# Side-chain replacements in a minibinder against a Corynebacterium cell division protein

The target is a cell division protein from Corynebacterium.

Target sequence: MEPLNPVQIERDLRETNQRIYKGVEIVSKRYAEFLKAKSEYEDAQAHALLAAEGSIKDKEAQATIATKESRDARDVADAAYRRAKDLLRAVEGEQSALQTISAGIRQAYAGAHHGTP

Starting binder sequence: GKLYTERLVEKMTIKELKDVLIEDFDESEFIKPAKIKRDQLVDIVIGHAFFAGNLIPDEDEELALASQQQ

Here is the predicted structure of the unmutated complex.
């Protein structure tokens, strides 16, 4: 079994840290886009209800039909935000695993240096 | 895996962007709306490529193009 490569692990740690930093910016942008799309959908639904005629159920059906495009845009933005969050968590998990491997390498080197007969 | 640049993704059609999300990133949620905006799809694909570690600088476009010939 070949020994672990400490130089490559340190490079991987730096790369995942950069990905986390930039990933936070992506998630923040997606959240802002979701909030904007949500607000636009709510405004569209209110306008559609005010313009609709008939019973309460008739008005709700008309508003639902009229707002499909803005509702879909909100749902896409929501999905994009949630997926970016999940992907960022995956990168954070990679970093945690690399930190554990790095600690293990340091312990192995200390043990080999310290405990060699 | 397939490599991407921002420039390559920005030139893709809506069909190509949706195909990338389905085939390369296993995402179907973003293709359901009939009228999803192209700019939004571009941003989503770039983000997915970034998180996967498959987003490379525009200067390396030929490497990305070679990866797409599969």
């Amino acid at each position: 079994m070949e020994p672990l490569n400490p130089v490559q692990i340190e490079r991987d740690l730096r790369e995942t840290n950069q990905r986390i930093y930039k990933g936070v910016e992506i998630v923040s942008k997606r959240y802002a886009e979701f909030l904007k799309a949500k607000s636009e959908y709510e405004d569209a639904q209110a306008h559609a209800l005010l313009a609709a005629e008939g019973s309460i159920k008739d008005k709700e059906a008309q508003a639902t039909i009229a707002t499909k495009e803005s509702r879909d845009a909100r749902d896409v933005a929501d999905a994009a935000y949630r997926r970016a969050k999940d992907l960022l968590r995956a990168v954070e998990g990679e970093q945690s695993a690399l930190q554990t491997i790095s600690a293990g390498i340091r312990q192995a080197y200390a043990g080999a240096h310290h405990g060699t007969p | 895996g397939k490599l991407y640049t921002e420039r390559l993704v920005e030139k893709m059609t809506i069909k190509e962007l949706k195909d990338v999300l389905i085939e390369d990133f296993d995402e179907s949620e973003f293709i359901k709306p009939a009228k999803i905006k192209r700019d939004q799809l571009v941003d989503i694909v770039i983000g997915h490529a970034f998180f996967a570690g498959n987003l490379i600088p525009d200067e390396d476009e030929e490497l990305a193009l070679a990866s797409q010939q599969q």

Every structure and every change in binding described here is computed, not measured.

## Trial 1: I44V

I44V, in the binder's third helix, ranks far worse than the parent, meaning the best design so far, here the starting one. Isoleucine rests against target A80, whereas the valine variant cannot be placed reliably. Only a methylene is removed, which suggests that reaching this small alanine takes isoleucine's full length.

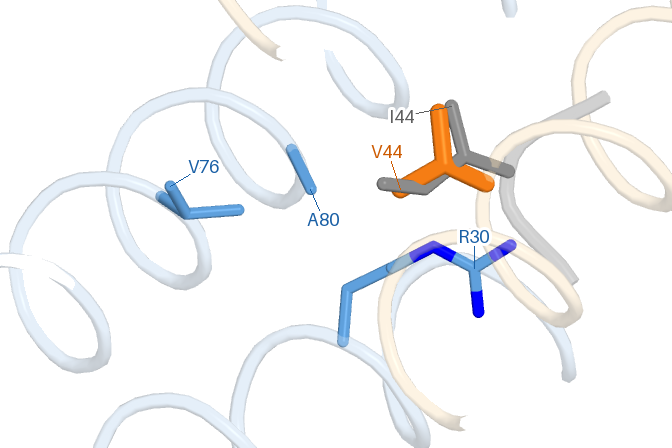
I44V near target R30, V76 and A80, with the old side chain gray, the new one orange and target residues blue. Each close-up shows one of several predicted models, with close polar atoms joined by dashes; the text goes by what most predictions agree on, which may be fewer bonds.

## Trial 2: E27Y

The loop replacement E27Y is predicted to stabilize the complex, and the variant becomes the parent. Glutamate lies against target R83 and forms a salt bridge with it. Tyrosine gives up the charge pair but keeps the packing, extends it to A79 and hydrogen-bonds to the A80 backbone. Nearby, binder F25 gains a backbone hydrogen bond with R83, and binder F30 adds contacts with target D75 and V76. The broader fit apparently outweighs the lost salt bridge.

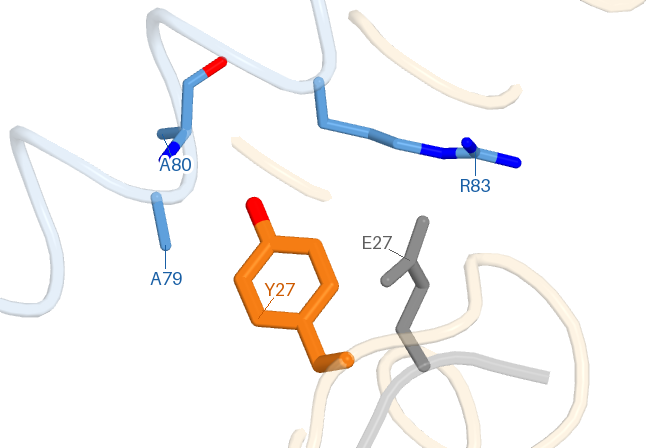
E27Y beside target A79, A80 and R83.

## Trial 3: H48Y

With H48Y, in the third helix, predicted affinity falls sharply. The parent's histidine sits among target A80, R83, A84 and L87, but tyrosine yields no dependable binding arrangement. The alanines let the binder approach the target helix closely, probably leaving little room for a longer side chain.

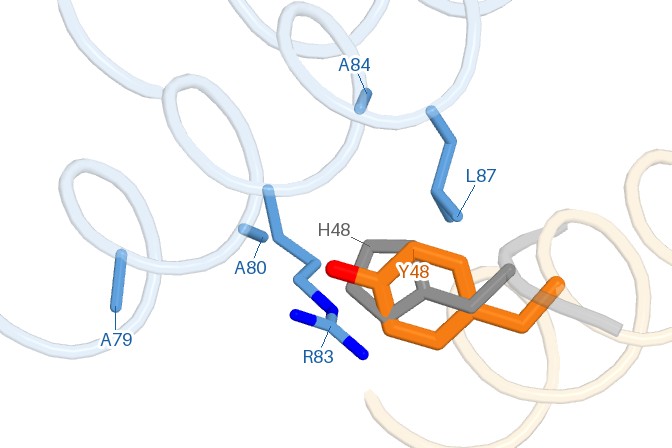
H48Y with target A80, R83, A84 and L87.

## Trial 4: Y27I

Y27I is computed to be strongly unfavorable. Isoleucine only grazes target A79, losing tyrosine's packing against R83 and its hydrogen bond to the A80 backbone. Binder H48 also loses touch with A80. Hydrophobicity alone seems insufficient at this loop position, where reach and a polar tip may both count.

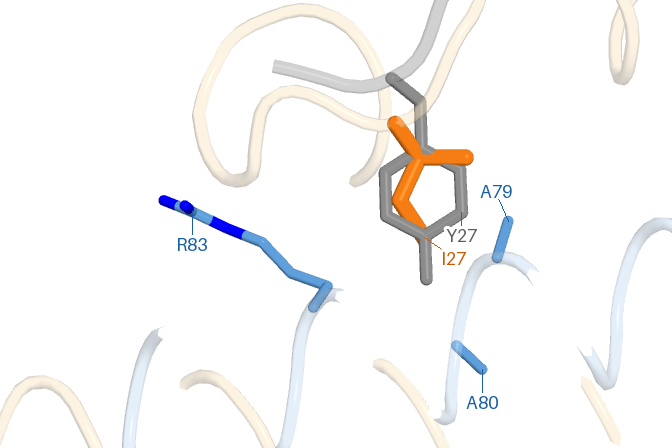
Y27I next to target A79, A80 and R83.

## Trial 5: H48W

H48W is predicted to destabilize the complex severely. Histidine's fit against target A80, R83, A84 and L87 gives way to an uncertain placement of the binder. Tryptophan retains a ring NH yet fares like tyrosine, so excess bulk is the likelier problem.

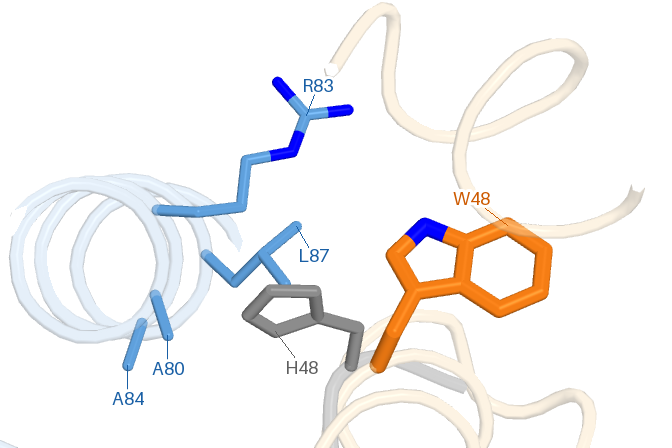
H48W among target A80, R83, A84 and L87.

## Trial 6: F51Y

Predicted binding is reduced by F51Y, in the third helix. Phenylalanine occupies a nonpolar patch between target helices, lined by G23, I26, A84, L87 and L88, and makes a backbone hydrogen bond with R19. Tyrosine keeps all this and adds hydrogen bonds to the target backbone at G23 and V27. Those bonds may not repay the cost of stripping water from the hydroxyl and accommodating it.

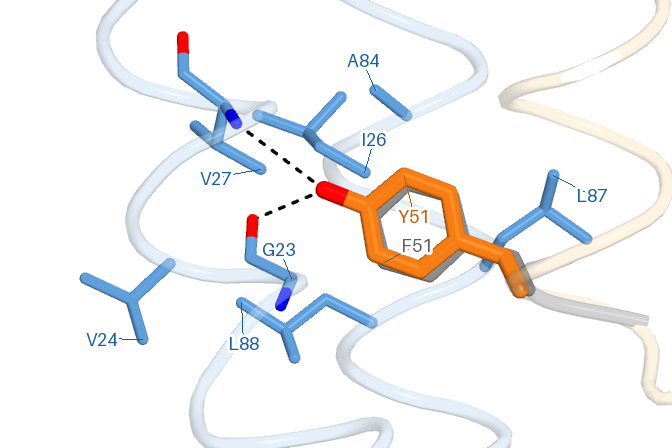
F51Y with target G23, I26, V27, A84, L87 and L88.

## Trial 7: D43Q

D43Q, also in the third helix, ranks worse than the parent. Aspartate forms salt bridges with target K29 and R30, although the like-charged E33 is close. Glutamine retains only the backbone hydrogen bond with R30, while contacts elsewhere are both gained and lost. Attraction to the basic pair seems worth more than relief from E33.

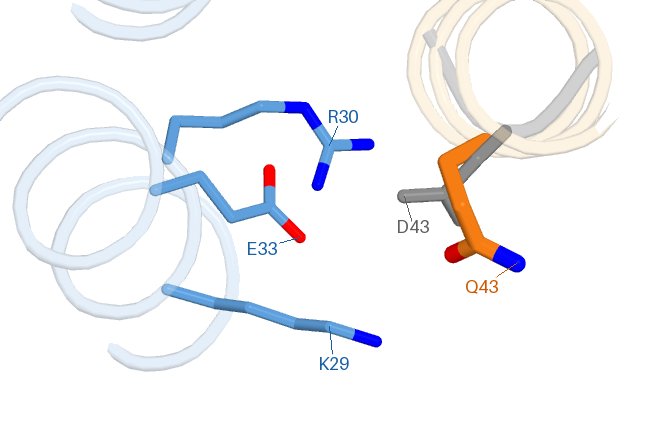
D43Q beside target K29, R30 and E33.

## Trial 8: F51P

Predicted affinity drops steeply with F51P. The ring that spans target I26, L87 and their neighbors is gone, and no trustworthy complex emerges. Proline offers less packing surface and lacks an amide hydrogen, so it could both empty the patch and distort the binder's helix.

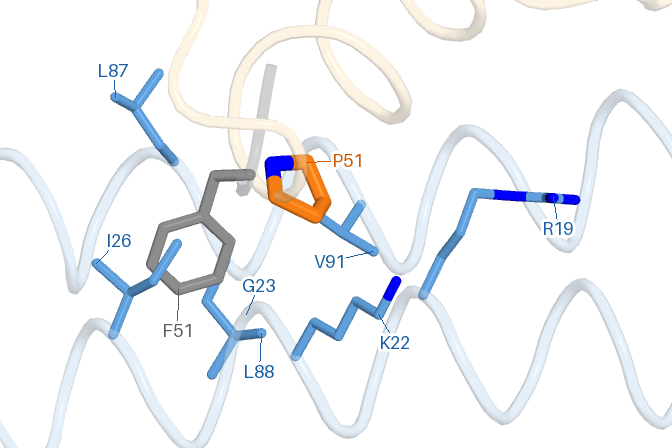
F51P near target R19, G23, I26, L87 and L88.

## Trial 9: F50P

F50P, one position earlier in the helix, is computed to be unfavorable. Phenylalanine lies across target R19, K22 and I26, while proline merely brushes R19. Arginine and lysine have long aliphatic stems that can support a ring, and losing that packing, perhaps with some helix strain, plausibly explains the result.

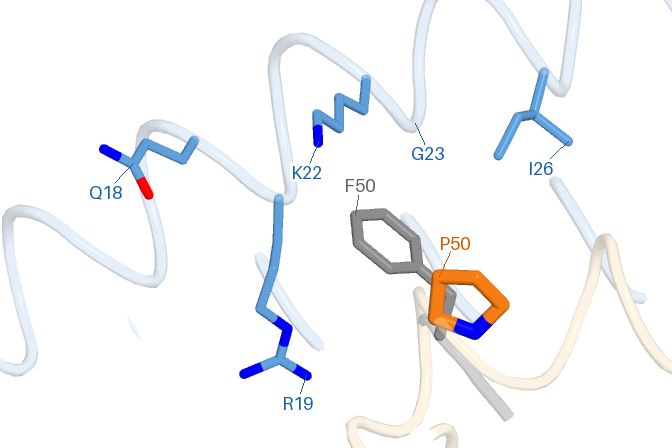
F50P with target R19, K22 and I26.

## Trial 10: K35W

The loop replacement K35W leaves predicted binding essentially unchanged, so the parent keeps lysine. Lysine contacts target E69 and has a backbone hydrogen bond with D72; tryptophan lacks that bond but covers E69, D72 and A73. Among other shifts, binder H48 gains a hydrogen bond to target R83, and binder D43 loses its salt bridge to R30. Gains and losses appear to cancel.

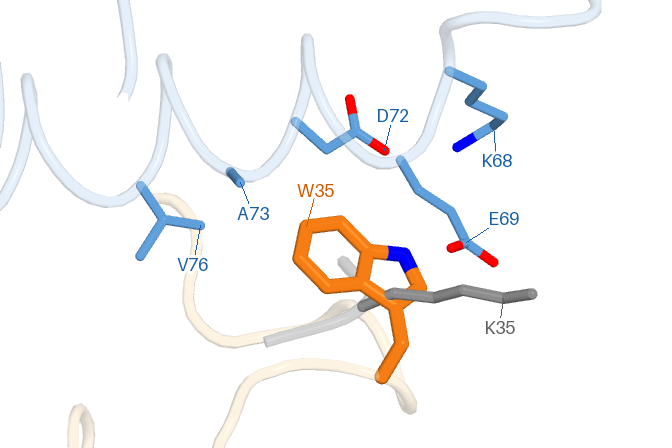
K35W alongside target E69, D72 and A73.

## Trial 11: F51K

F51K ranks far below the parent. Where phenylalanine nestles against target I26, A84, L87 and L88, lysine leaves the binding geometry unresolved. Its stem is greasy, but burying its charged end in this patch would probably be expensive.

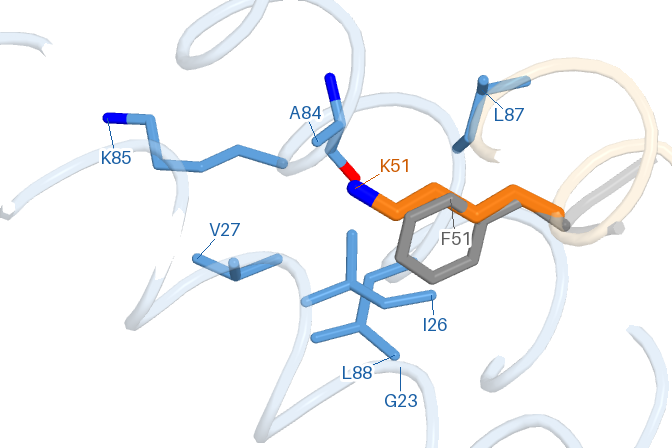
F51K, laid onto the parent's pose, with target G23, I26, A84, L87 and L88.

## Trial 12: F51E

F51E is predicted to destabilize the complex greatly. A carboxylate replaces the ring that fills the target's nonpolar patch, and again the binder finds no convincing position. Since both charges fare badly, the difficulty is probably burial of a charge, whatever its sign.

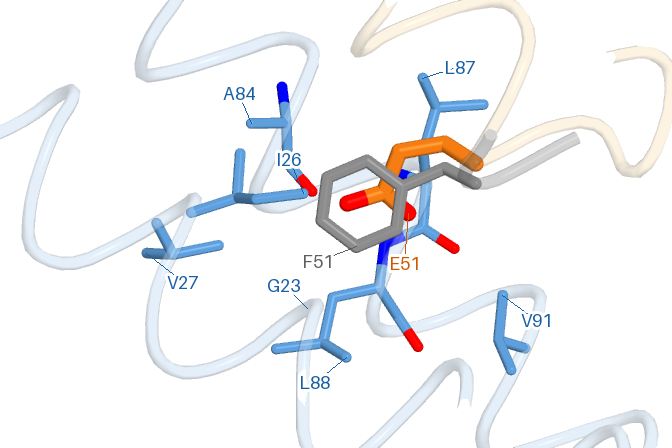
F51E, superimposed on the parent's pose, with target G23, I26, A84, L87 and L88.

## Trial 13: D43Y

With D43Y, predicted binding is much reduced. Tyrosine leans on target R30 and E33, keeps the backbone hydrogen bond with R30 and adds another hydrogen bond to it. However, the salt bridges to K29 and R30 disappear, and binder F50 loses contact with target R19. Extra packing seems a poor substitute for complementary charge here.

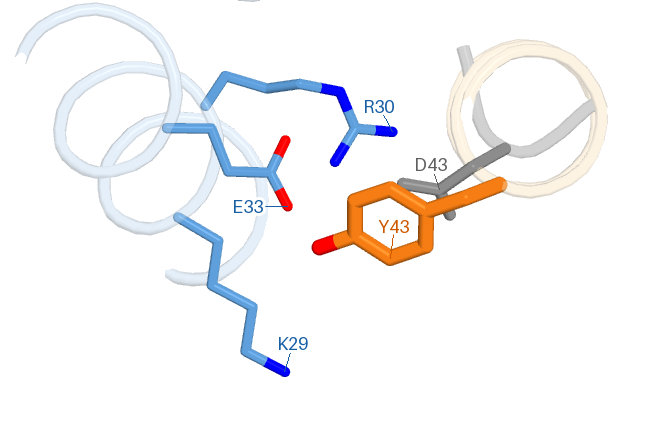
D43Y next to target K29, R30 and E33.

## Trial 14: I36V

Predicted affinity rises with the loop replacement I36V, which joins E27Y in the parent. Isoleucine and valine both rest on target V76, so the contacts do not explain the gain. The smaller branched side chain may simply fit more comfortably.

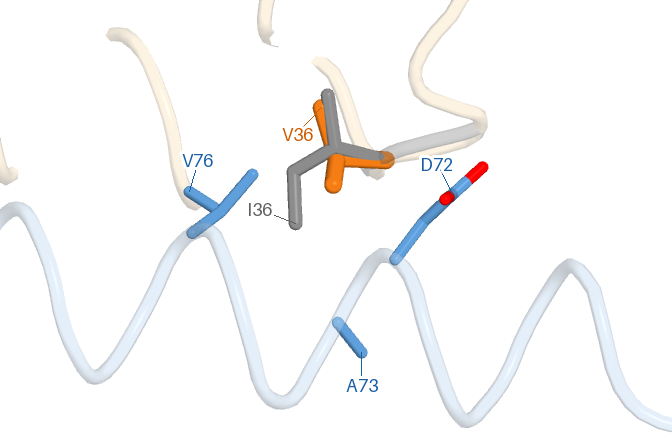
I36V near target D72, A73 and V76.

## Trial 15: D43S

D43S is computed to be unfavorable against the new parent. Serine hydrogen-bonds to target R30 and preserves the backbone bond, but cannot form aspartate's salt bridges with K29 and R30. Loop contacts also shift: binder P33 meets target D72 and V76, for instance, while binder D26 loses its salt bridge to R83. Even a small neutral residue falls short, again pointing to charge.

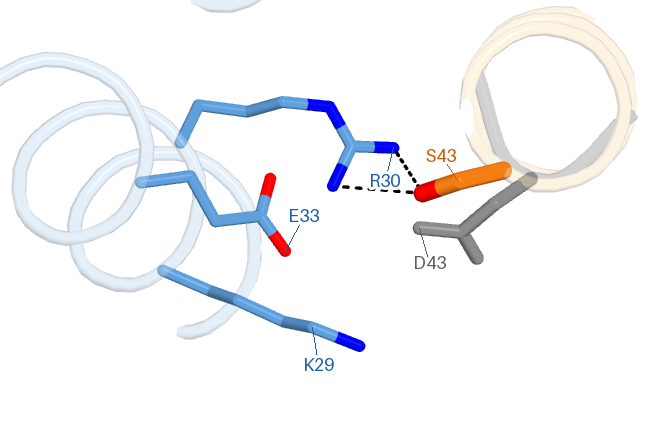
D43S with target K29, R30 and E33.

## Trial 16: F50W

F50W ranks about level with the parent and is not carried forward. Tryptophan covers target R19, K22 and I26 as phenylalanine does, adding a hydrogen bond to the R19 backbone. The site apparently accepts either ring, with no evident return on the extra bond.

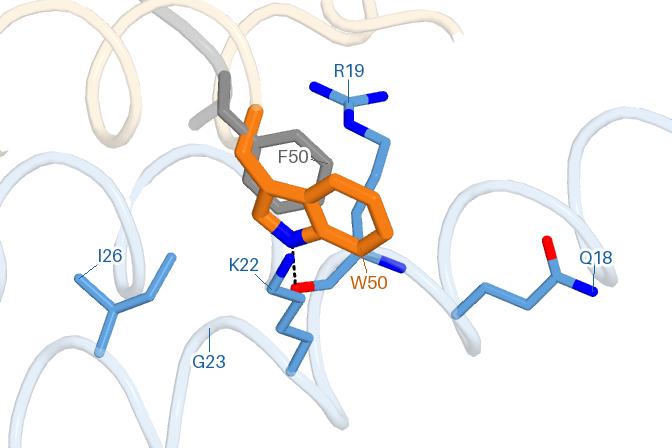
F50W beside target R19, K22 and I26.

## Trial 17: D43Y

D43Y, now made in the parent carrying V36, ranks far worse. The salt bridges to target K29 and R30 are lost, and this time tyrosine makes no consistent contact with the target. The penalty thus recurs in both backgrounds, while tyrosine's earlier packing does not.

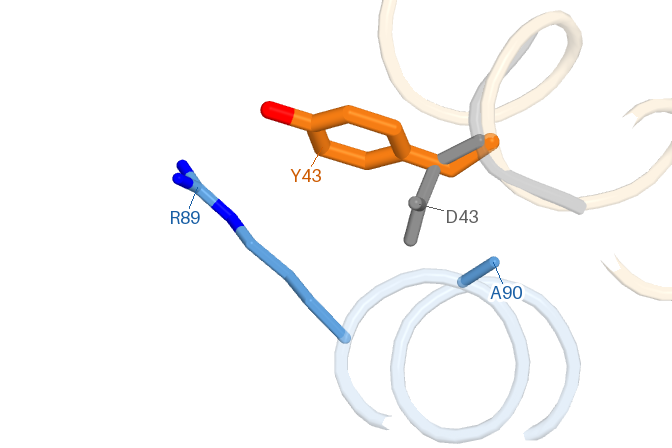
D43Y, with the parent laid onto the variant's pose, near target R89 and A90.

## Trial 18: H48Y

Repeating H48Y in the V36 background lowers predicted affinity drastically. Histidine still fits against target A80, R83, A84 and L87, and the tyrosine variant still lacks a reliable docking arrangement. The change in the loop evidently does nothing to relieve the presumed crowding.

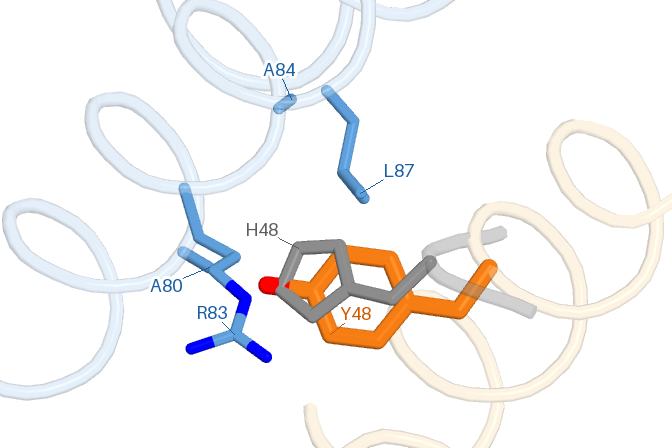
H48Y alongside target A80, R83, A84 and L87.

## Trial 19: F51I

F51I is predicted to stabilize the complex greatly and is kept. Isoleucine preserves the backbone hydrogen bond with target R19 and the packing against G23, I26, A84 and L87, giving up only L88. Binder F25 now reaches target L87, and binder A52 gains a backbone hydrogen bond with R19. A more compact, still hydrophobic side chain may let the surrounding binder settle closer.

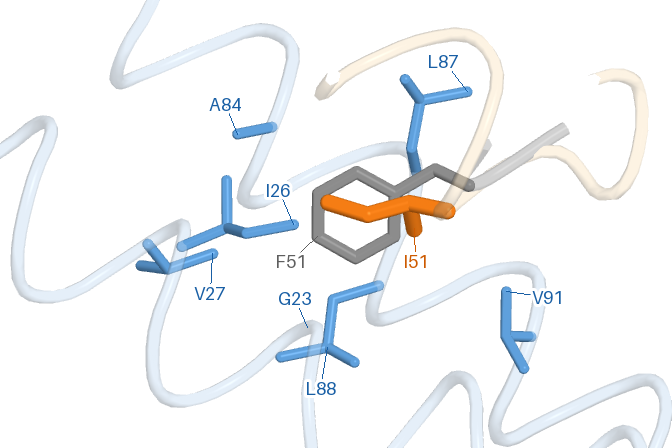
F51I among target G23, I26, A84, L87 and L88.

## E27Y, I36V and F51I together

The best design carries these three replacements, ranks far better than the start and has a confidently predicted interface.

Final binder sequence: GKLYTERLVEKMTIKELKDVLIEDFDYSEFIKPAKVKRDQLVDIVIGHAFIAGNLIPDEDEELALASQQQ

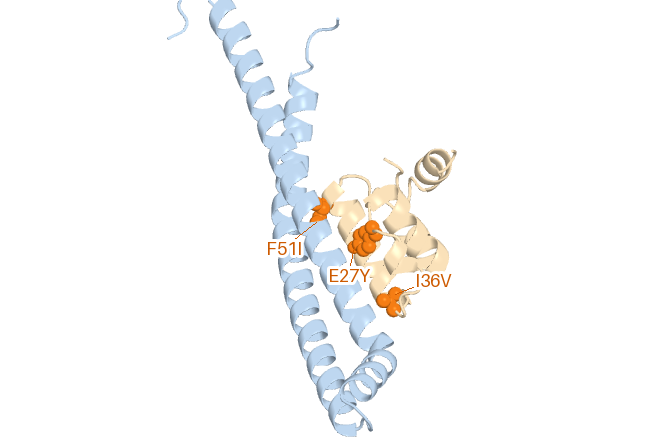
The final complex, with the target pale blue, the binder pale orange and the side chains changed by E27Y, I36V and F51I as orange spheres.

The predictions favor a binder whose third helix fits closely against the target's nonpolar surface. Binder position 51 does best with isoleucine between target G23, I26, A84 and L87. Position 48 favors histidine's small ring, and position 44 isoleucine's reach to target A80. Beside these, position 50 takes phenylalanine or tryptophan across target R19, K22 and I26, while position 43 favors aspartate facing target K29 and R30.

The binder's loop extends the interface, with tyrosine preferred at 27 against target A79, A80 and R83, and valine at 36 against target V76. Binder F25 and F30 add packing, although neither is varied here.

The replacements to avoid, by these predictions, are charge or a tyrosine hydroxyl at 51, proline at 50 or 51, larger rings at 48, neutral residues at 43, and shorter branched side chains at 27 or 44. Added hydrogen bonds alone are a poor guide: the modelled interface responds best when size and charge match the local target surface.